The nanobody covers a largely nonpolar surface of a TNase-like domain-containing protein from Alphaproteobacteria. Two separate parts of the target chain form this patch: a segment near the N-terminus, and a later helix that runs through a short loop into a strand.

Target sequence: MFSSLILLAAASQCVAYVHDGDTLKRCDGQRLRLALIDAPEVAGSPSCQPRKRTTHWCDNAKGQAAKAALQRFMASGPVTIKYIGQQDFYGRPLVKVIVDGKDAGDYLIARGLARRWAR

Starting nanobody: EVQLLESGGGEVQPGGSLRLSCAASGFTFSDYNMHWYRQAPGKQREWVSTIFSNGIAGYASSVKGRFTISRDNAKNTLYLQMSSLRAEDTAVYYCAKSRGAFPVVGDKTYWGQGTLVTVKP

Backbone model:
């Protein structure tokens, strides 16, 4: 019983990789969305198809930089993932990612690699 | 089963150097990011450094510039080169593996038994 509770808690806090500058992938396959920010989409993203008109921020170079920056941020110290209890339009849980008291979203925005969600 | 076995601890003078090793088994070492933590007497265990499977590394601000984490995937071994040691570096040092790719608070963590580093006052 005790081992099962540890596994459940670890699953919610187990990150397999950074998907892109505002999205993480949990070890169980669930995607997590960084709250209240938008990072540039990379080339090949469904939102950034060449013939599709979109309101998404599409910039492959900045998208790759945002992904790499988030990876480095999350490797800079113990990571706290705070679930804010809401989901985005696609059903992804919204989270804040904190390292050393600093918010990952703020970190990316300060570097021009993300922007505040405008609406 | 995951097994982590630290070695290389000992006594050292301030300003001295030590190299810690961690022999890993029970998992595909080259696929995982690896960590060092430390615990000083009477204190909580604290993160020291992480090295990614691709060799990228991160450090706590208290050790940045003095400690170097490295790995040898062929030998399944994690290293911590410590230099310019200070009294406040005295602690038991632990090799660690998280389930996930990052040192997330609350994630399942596998620990070694620890190796003691003592920096004389």
């Amino acid at each position: 019983m005790f081992s099962s509770l540890i596994l459940l808690a670890a699953a919610s806090q187990c990150v397999a990789y950074v998907h892109d500058g505002d999205t993480l992938k949990r070890c169980d396959g669930q995607r997590l969305r960084l709250a209240l920010i938008d990072a540039p989409e990379v080339a090949g993203s469904p939102s950034c198809q060449p013939r599709k008109r979109t309101t998404h921020w599409c910039d492959n170079a900045k998208g790759q930089a945002a992904k790499a920056a988030l990876q480095r941020f999350m490797a800079s110290g113990p990571v706290t993932i705070k679930y804010i209890g809401q989901q985005d339009f696609y059903g992804r849980p919204l989270v804040k990612v904190i390292v050393d008291g600093k918010d990952a979203g703020d970190y990316l925005i300060a570097r021009g690699l993300a922007r505040r969600w405008a609406r | 089963e995951v097994q982590l076995l630290e070695s290389g601890g000992g006594e050292v003078q301030p300003g001295g150097s030590l190299r810690l090793s961690c022999a890993a088994s029970g998992f595909t070492f080259s696929d995982y990011n690896m960590h060092w933590y430390r615990q000083a007497p009477g204190k909580q265990r604290e993160w020291v450094s992480t090295i990614f499977s691709n060799g990228i590394a991160g450090y706590a601000s208290s050790v940045k510039g003095r400690f170097t984490i490295s790995r040898d995937n062929a030998k399944n071994t994690l290293y911590l080169q410590m230099s310019s040691l200070r009294a406040e570096d005295t602690a038991v040092y632990y090799c660690a593996k998280s389930r996930g790719a990052f040192p997330v608070v609350g994630d399942k963590t596998y620990w070694g038994q620890g190796t003691l580093v003592t920096v004389k006052p």

All structures and changes in binding described here are computed predictions, and none comes from an experiment. Residues are numbered sequentially along each chain, without an antibody numbering scheme.

At the start, the binder's CDR3 loop bridges the patch. Its Ala101 forms a backbone hydrogen bond with target Val15, while its Pro103 and Val105 pair with the backbone of target Val79. Binder Phe102 and Val104 rest on mostly hydrophobic residues, with Arg99 and Asp107 beside target Cys14. Outside CDR3, framework Trp47 covers target Ser76 to Pro78, and Phe52 of CDR2 meets target Ala75. Each round edits the working design, meaning the best so far, and is compared with it.

Round 1 combines Ala101Val, Val104Trp and Val105Leu in CDR3 and ranks far worse. The original residues pair with the backbone of target Val15 and Val79 or fit between them, and the variant has no reliable predicted pose. Three larger side chains may crowd this close approach, but their effects cannot be separated. The starting design stays.

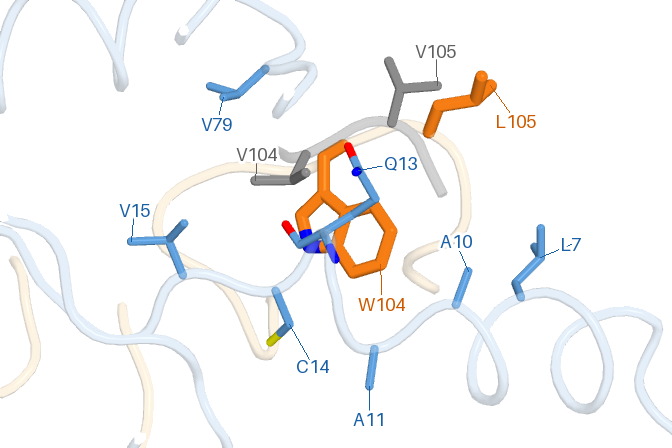
Val104Trp and Val105Leu near target Gln13, Val15 and Val79, with old side chains gray, new ones orange and target residues blue. Dashes in these pictures mark polar contacts in a single prediction; only those that persist from model to model count as bonds in the text.

In round 2, Gly58Leu in CDR2 and Gly100Asp in CDR3 have a strongly negative predicted effect and are dropped. Binder Gly58 grazes target Ala75, and Gly100 grazes target Cys14, Val15 and Cys27. The variant cannot be placed with confidence, so it is only an inference that one or both sites need glycine's small size or flexibility.

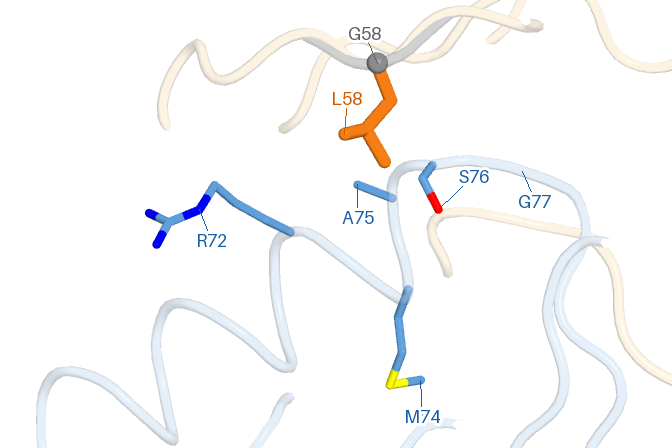
Gly58Leu, laid onto the earlier design's pose, near target Arg72, Ala75 and Ser76.

Round 3 makes Phe52Leu in CDR2, which ranks better. Where phenylalanine rests on target Ala75, leucine reaches Gln71 as well, suggesting that a branched aliphatic side chain fits this helix more closely than a flat ring. Binder Thr50 also gains contact with target Ala75, and binder Arg99 with target Ala10, though binder Phe102 leaves target Tyr17. Leu52 enters the working design.

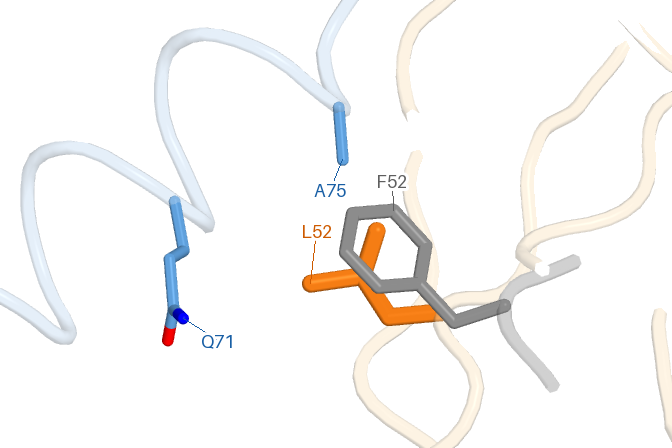
Phe52Leu beside target Gln71 and Ala75.

Val105Trp in CDR3, the edit of round 4, leaves the ranking about level. Tryptophan preserves the backbone bond to target Val79 and the contact with Pro78, and extends to Thr80, while binder Phe102 loses a contact with target Gln71. There seems to be room for a large ring, but it brings no net benefit and is not kept.

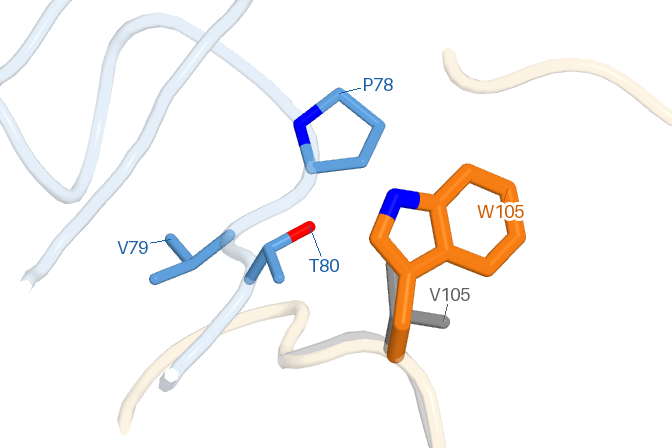
Val105Trp beside target Pro78, Val79 and Thr80.

Round 5 pairs Asp31Phe in CDR1 with Pro103Ala in CDR3, and the predicted effect is positive. Position 31 has no lasting target contact before or after, and alanine keeps proline's backbone bond to target Val79. Binder Arg99 no longer lies against target Ala10. These contacts do not explain the gain, and neither edit can be credited alone. Both are carried forward.

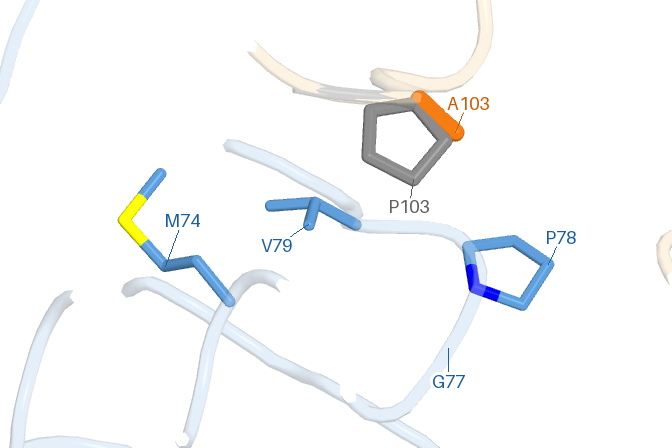
Pro103Ala near target Met74, Gly77, Pro78 and Val79.

With Asn54Ser in CDR2, round 6 ranks about the same. Asparagine only brushes target Gln71, and the shorter serine makes no stable contact, so that touch appears to count for little here. Asn54 stays.

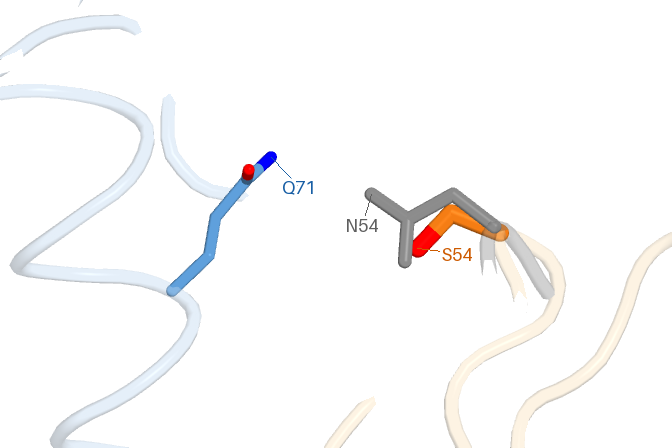
Asn54Ser near target Gln71.

Round 7 tries Ser53Asp, also in CDR2, and the predicted effect is neutral. Neither side chain engages the target, which probably explains why the added charge is tolerated. The working design is unchanged.

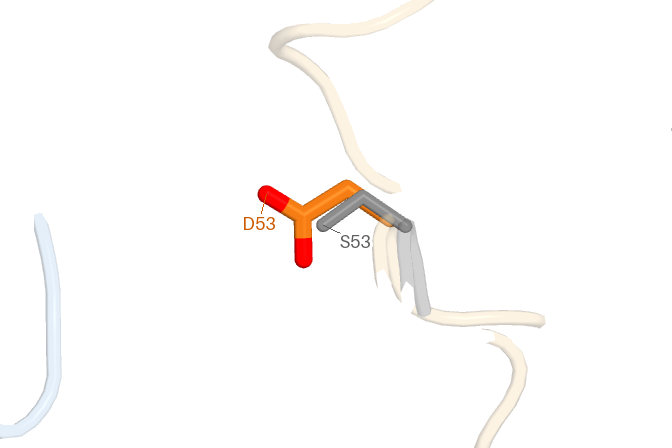
Ser53Asp, with no target residue close enough to be drawn.

Round 8 puts Ala101Glu and Val105Trp into CDR3 and ranks far worse. Glutamate keeps the backbone bond to target Val15, adds one to Ala16 and leans on Tyr17. Tryptophan again lies over target Pro78 and Thr80 while bonding to Val79. Since it was neutral on an earlier working design, glutamate is the likelier cause, perhaps because its charge loses water against a mostly nonpolar surface. Both edits are discarded despite the extra contacts.

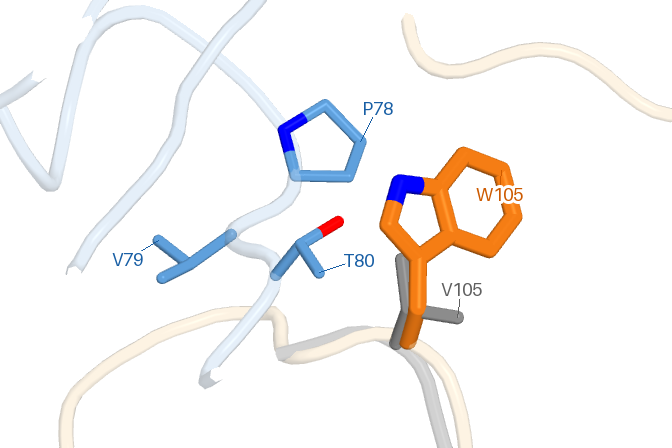
Val105Trp alongside target Pro78, Val79 and Thr80.

For Leu52Met, Ile56Gln and Phe102Met in round 9, the predicted effect is strongly negative. In the working design, Leu52 and Ile56 of CDR2 cover target Gln71, Arg72 and Ala75, and Phe102 of CDR3 sits against target Val15, Val18 and Met74. The variant has no dependable pose and is set aside. More flexible or polar side chains may loosen this packing, though no single edit is isolated.

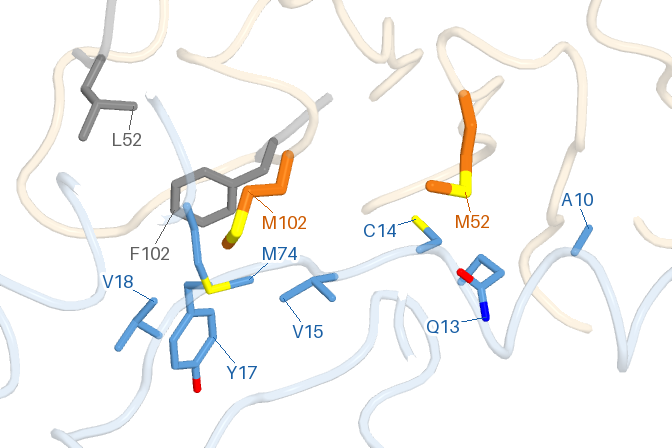
Phe102Met and Leu52Met, with target residues including Val15, Tyr17, Val18 and Met74.

Round 10 combines Ser53Asp, Val105Ile and Lys108Glu, with no real change in rank. Isoleucine retains the backbone bond to target Val79 and adds nonpolar contact with Pro78 and Val79. Binder positions 53 in CDR2 and 108 in CDR3 hold no steady contact in either form. None of the three is adopted in this round.

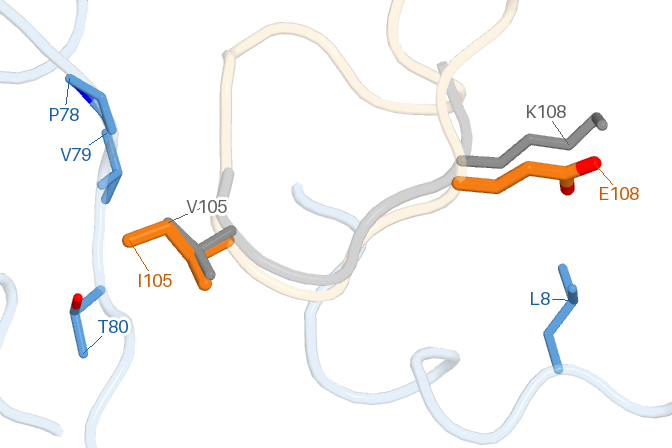
Val105Ile and Lys108Glu, with target Leu8, Pro78, Val79 and Thr80.

Gly58Ala and Ala101Ser make up round 11, which ranks worse. Ala58 presses on target Ser76, which glycine only skims. Ser101 keeps the bond to target Val15 and adds one to the backbone of Ala16, and binder Phe102 gains target Ala75. Crowding at 58 or the cost of burying a hydroxyl at 101 could outweigh these additions, but the contacts do not settle it. Neither edit is kept.

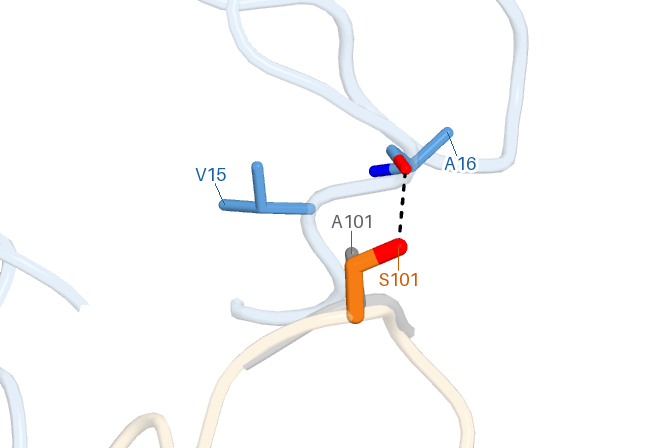
Ala101Ser beside target Val15 and Ala16.

Round 12 makes Asp107Gly in CDR3, with a negative predicted effect. Aspartate lies against target Gln13 and Cys14, whereas glycine scarcely reaches Gln13. Nearby, binder Val104 loses target Val79 as binder Val105 settles onto Pro78 and Val79. The aspartate side chain may help hold this end of the loop in place, and it stays.

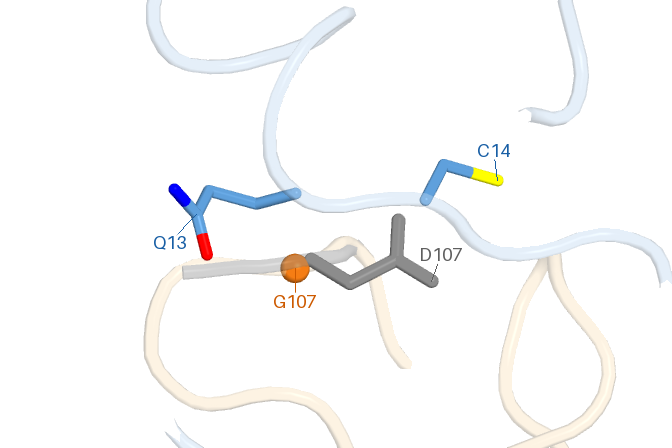
Asp107Gly near target Gln13 and Cys14.

At the same position, Asp107Leu in round 13 ranks far worse. No trustworthy pose emerges to show what replaces the contacts with target Gln13 and Cys14. Taken with the glycine result, this suggests that the site favors aspartate's polarity or compact shape, which hydrophobic bulk does not supply. Asp107 is again retained.

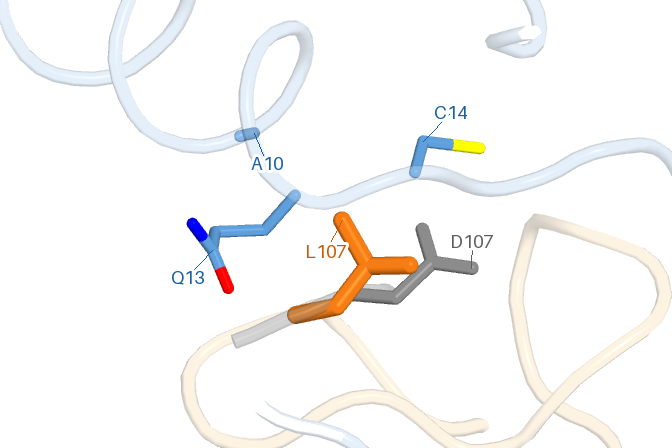
Asp107Leu near target Ala10, Gln13 and Cys14.

Round 14 brings together Gly58Asn, Val104Leu and Val105Glu, and the predicted effect is strongly negative. Asn58 meets target Ala75, Leu104 adds target Val15 to valine's contacts with Gln13, Val79 and Ile81, and Glu105 covers target Pro78 and Val79 with its backbone bond intact. Binder Tyr37 also reaches target Pro78, while binder Thr50 bonds to the backbone of target Ala75 and Phe102 touches that residue. A charge on nonpolar surface, or crowding at 58 or 104, could account for the loss. All three edits are dropped.

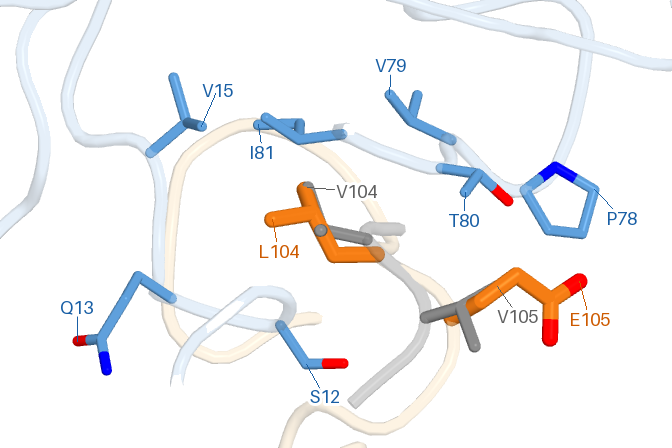
Val104Leu and Val105Glu near target Gln13, Val15, Pro78, Val79 and Ile81.

Round 15 combines Tyr32Pro in CDR1 with Ser53Asp and Val105Ile, and ranks better. Isoleucine again adds packing against target Pro78 and Val79, and binder Asn54 gains a hydrogen bond to target Gln71. Positions 32 and 53 have no lasting target contact before or after. The edits at 53 and 105 were neutral alongside Lys108Glu, so Pro32 may help indirectly by shaping the loops, but it is never tested alone. All three join the working design.

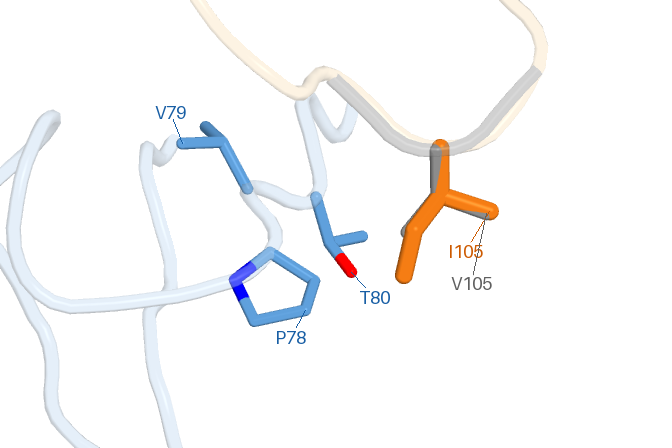
Val105Ile beside target Pro78, Val79 and Thr80.

In round 16, Arg99Trp and Phe102Leu in CDR3 rank far worse. Arginine bonds to the backbone of target Ala10 and rests on Cys14, while phenylalanine spans target Val15, Val18 and Met74. The variant's placement is uncertain, so the cause could be the loss of arginine's polar group, of phenylalanine's ring, or of both. Neither edit is kept.

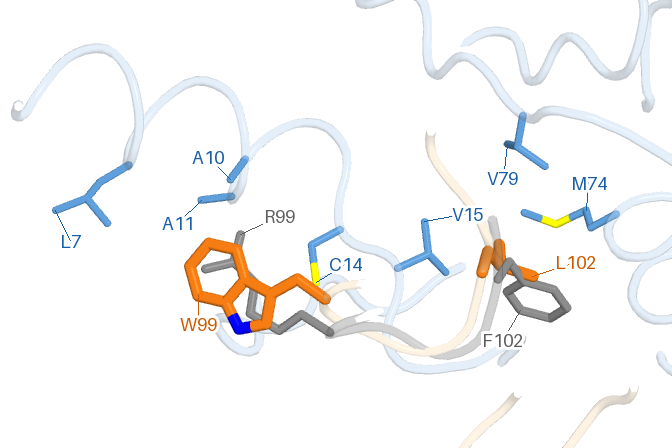
Phe102Leu and Arg99Trp near target Ala10, Cys14, Val15 and Met74.

The best design overall comes from round 15 and carries Asp31Phe, Tyr32Pro, Phe52Leu, Ser53Asp, Pro103Ala and Val105Ile. It ranks far better than the start, and its interface is predicted with confidence.

Final nanobody: EVQLLESGGGEVQPGGSLRLSCAASGFTFSFPNMHWYRQAPGKQREWVSTILDNGIAGYASSVKGRFTISRDNAKNTLYLQMSSLRAEDTAVYYCAKSRGAFAVIGDKTYWGQGTLVTVKP

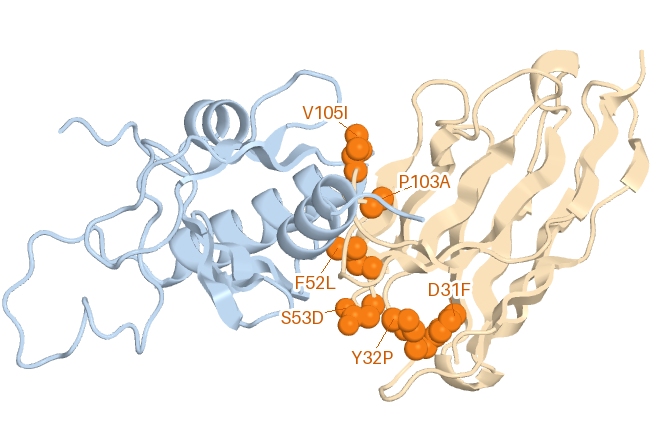
The whole final complex, with the target pale blue, the binder pale orange and side chains that differ from the start as orange spheres.

Against this target, the predictions favor a CDR3 whose backbone pairs with target Val15 through position 101 and with target Val79 through positions 103 and 105. Its preferred side chains are nonpolar: alanine at 101 and 103, phenylalanine at 102, valine at 104, and isoleucine or valine at 105, where tryptophan is also tolerated. Binder Arg99 and Asp107 flank this stretch at target Ala10, Gln13 and Cys14. On the other side of the patch, binder Thr50, Leu52, Asn54 and Ile56 follow the target helix, and Trp47 covers the adjoining loop. Single edits support leucine over phenylalanine at 52 and aspartate over glycine or leucine at 107, whereas the preferences at 99 to 104 rest on combined edits.

The predictions disfavor variants that replace binder Gly58 or Gly100, enlarge 101 or 104, put glutamate at 101 or 105, or give up Arg99 or Phe102. Several variants gain contacts and still rank worse, so the predicted preference is for side chains that match the size and polarity of the surface beneath them.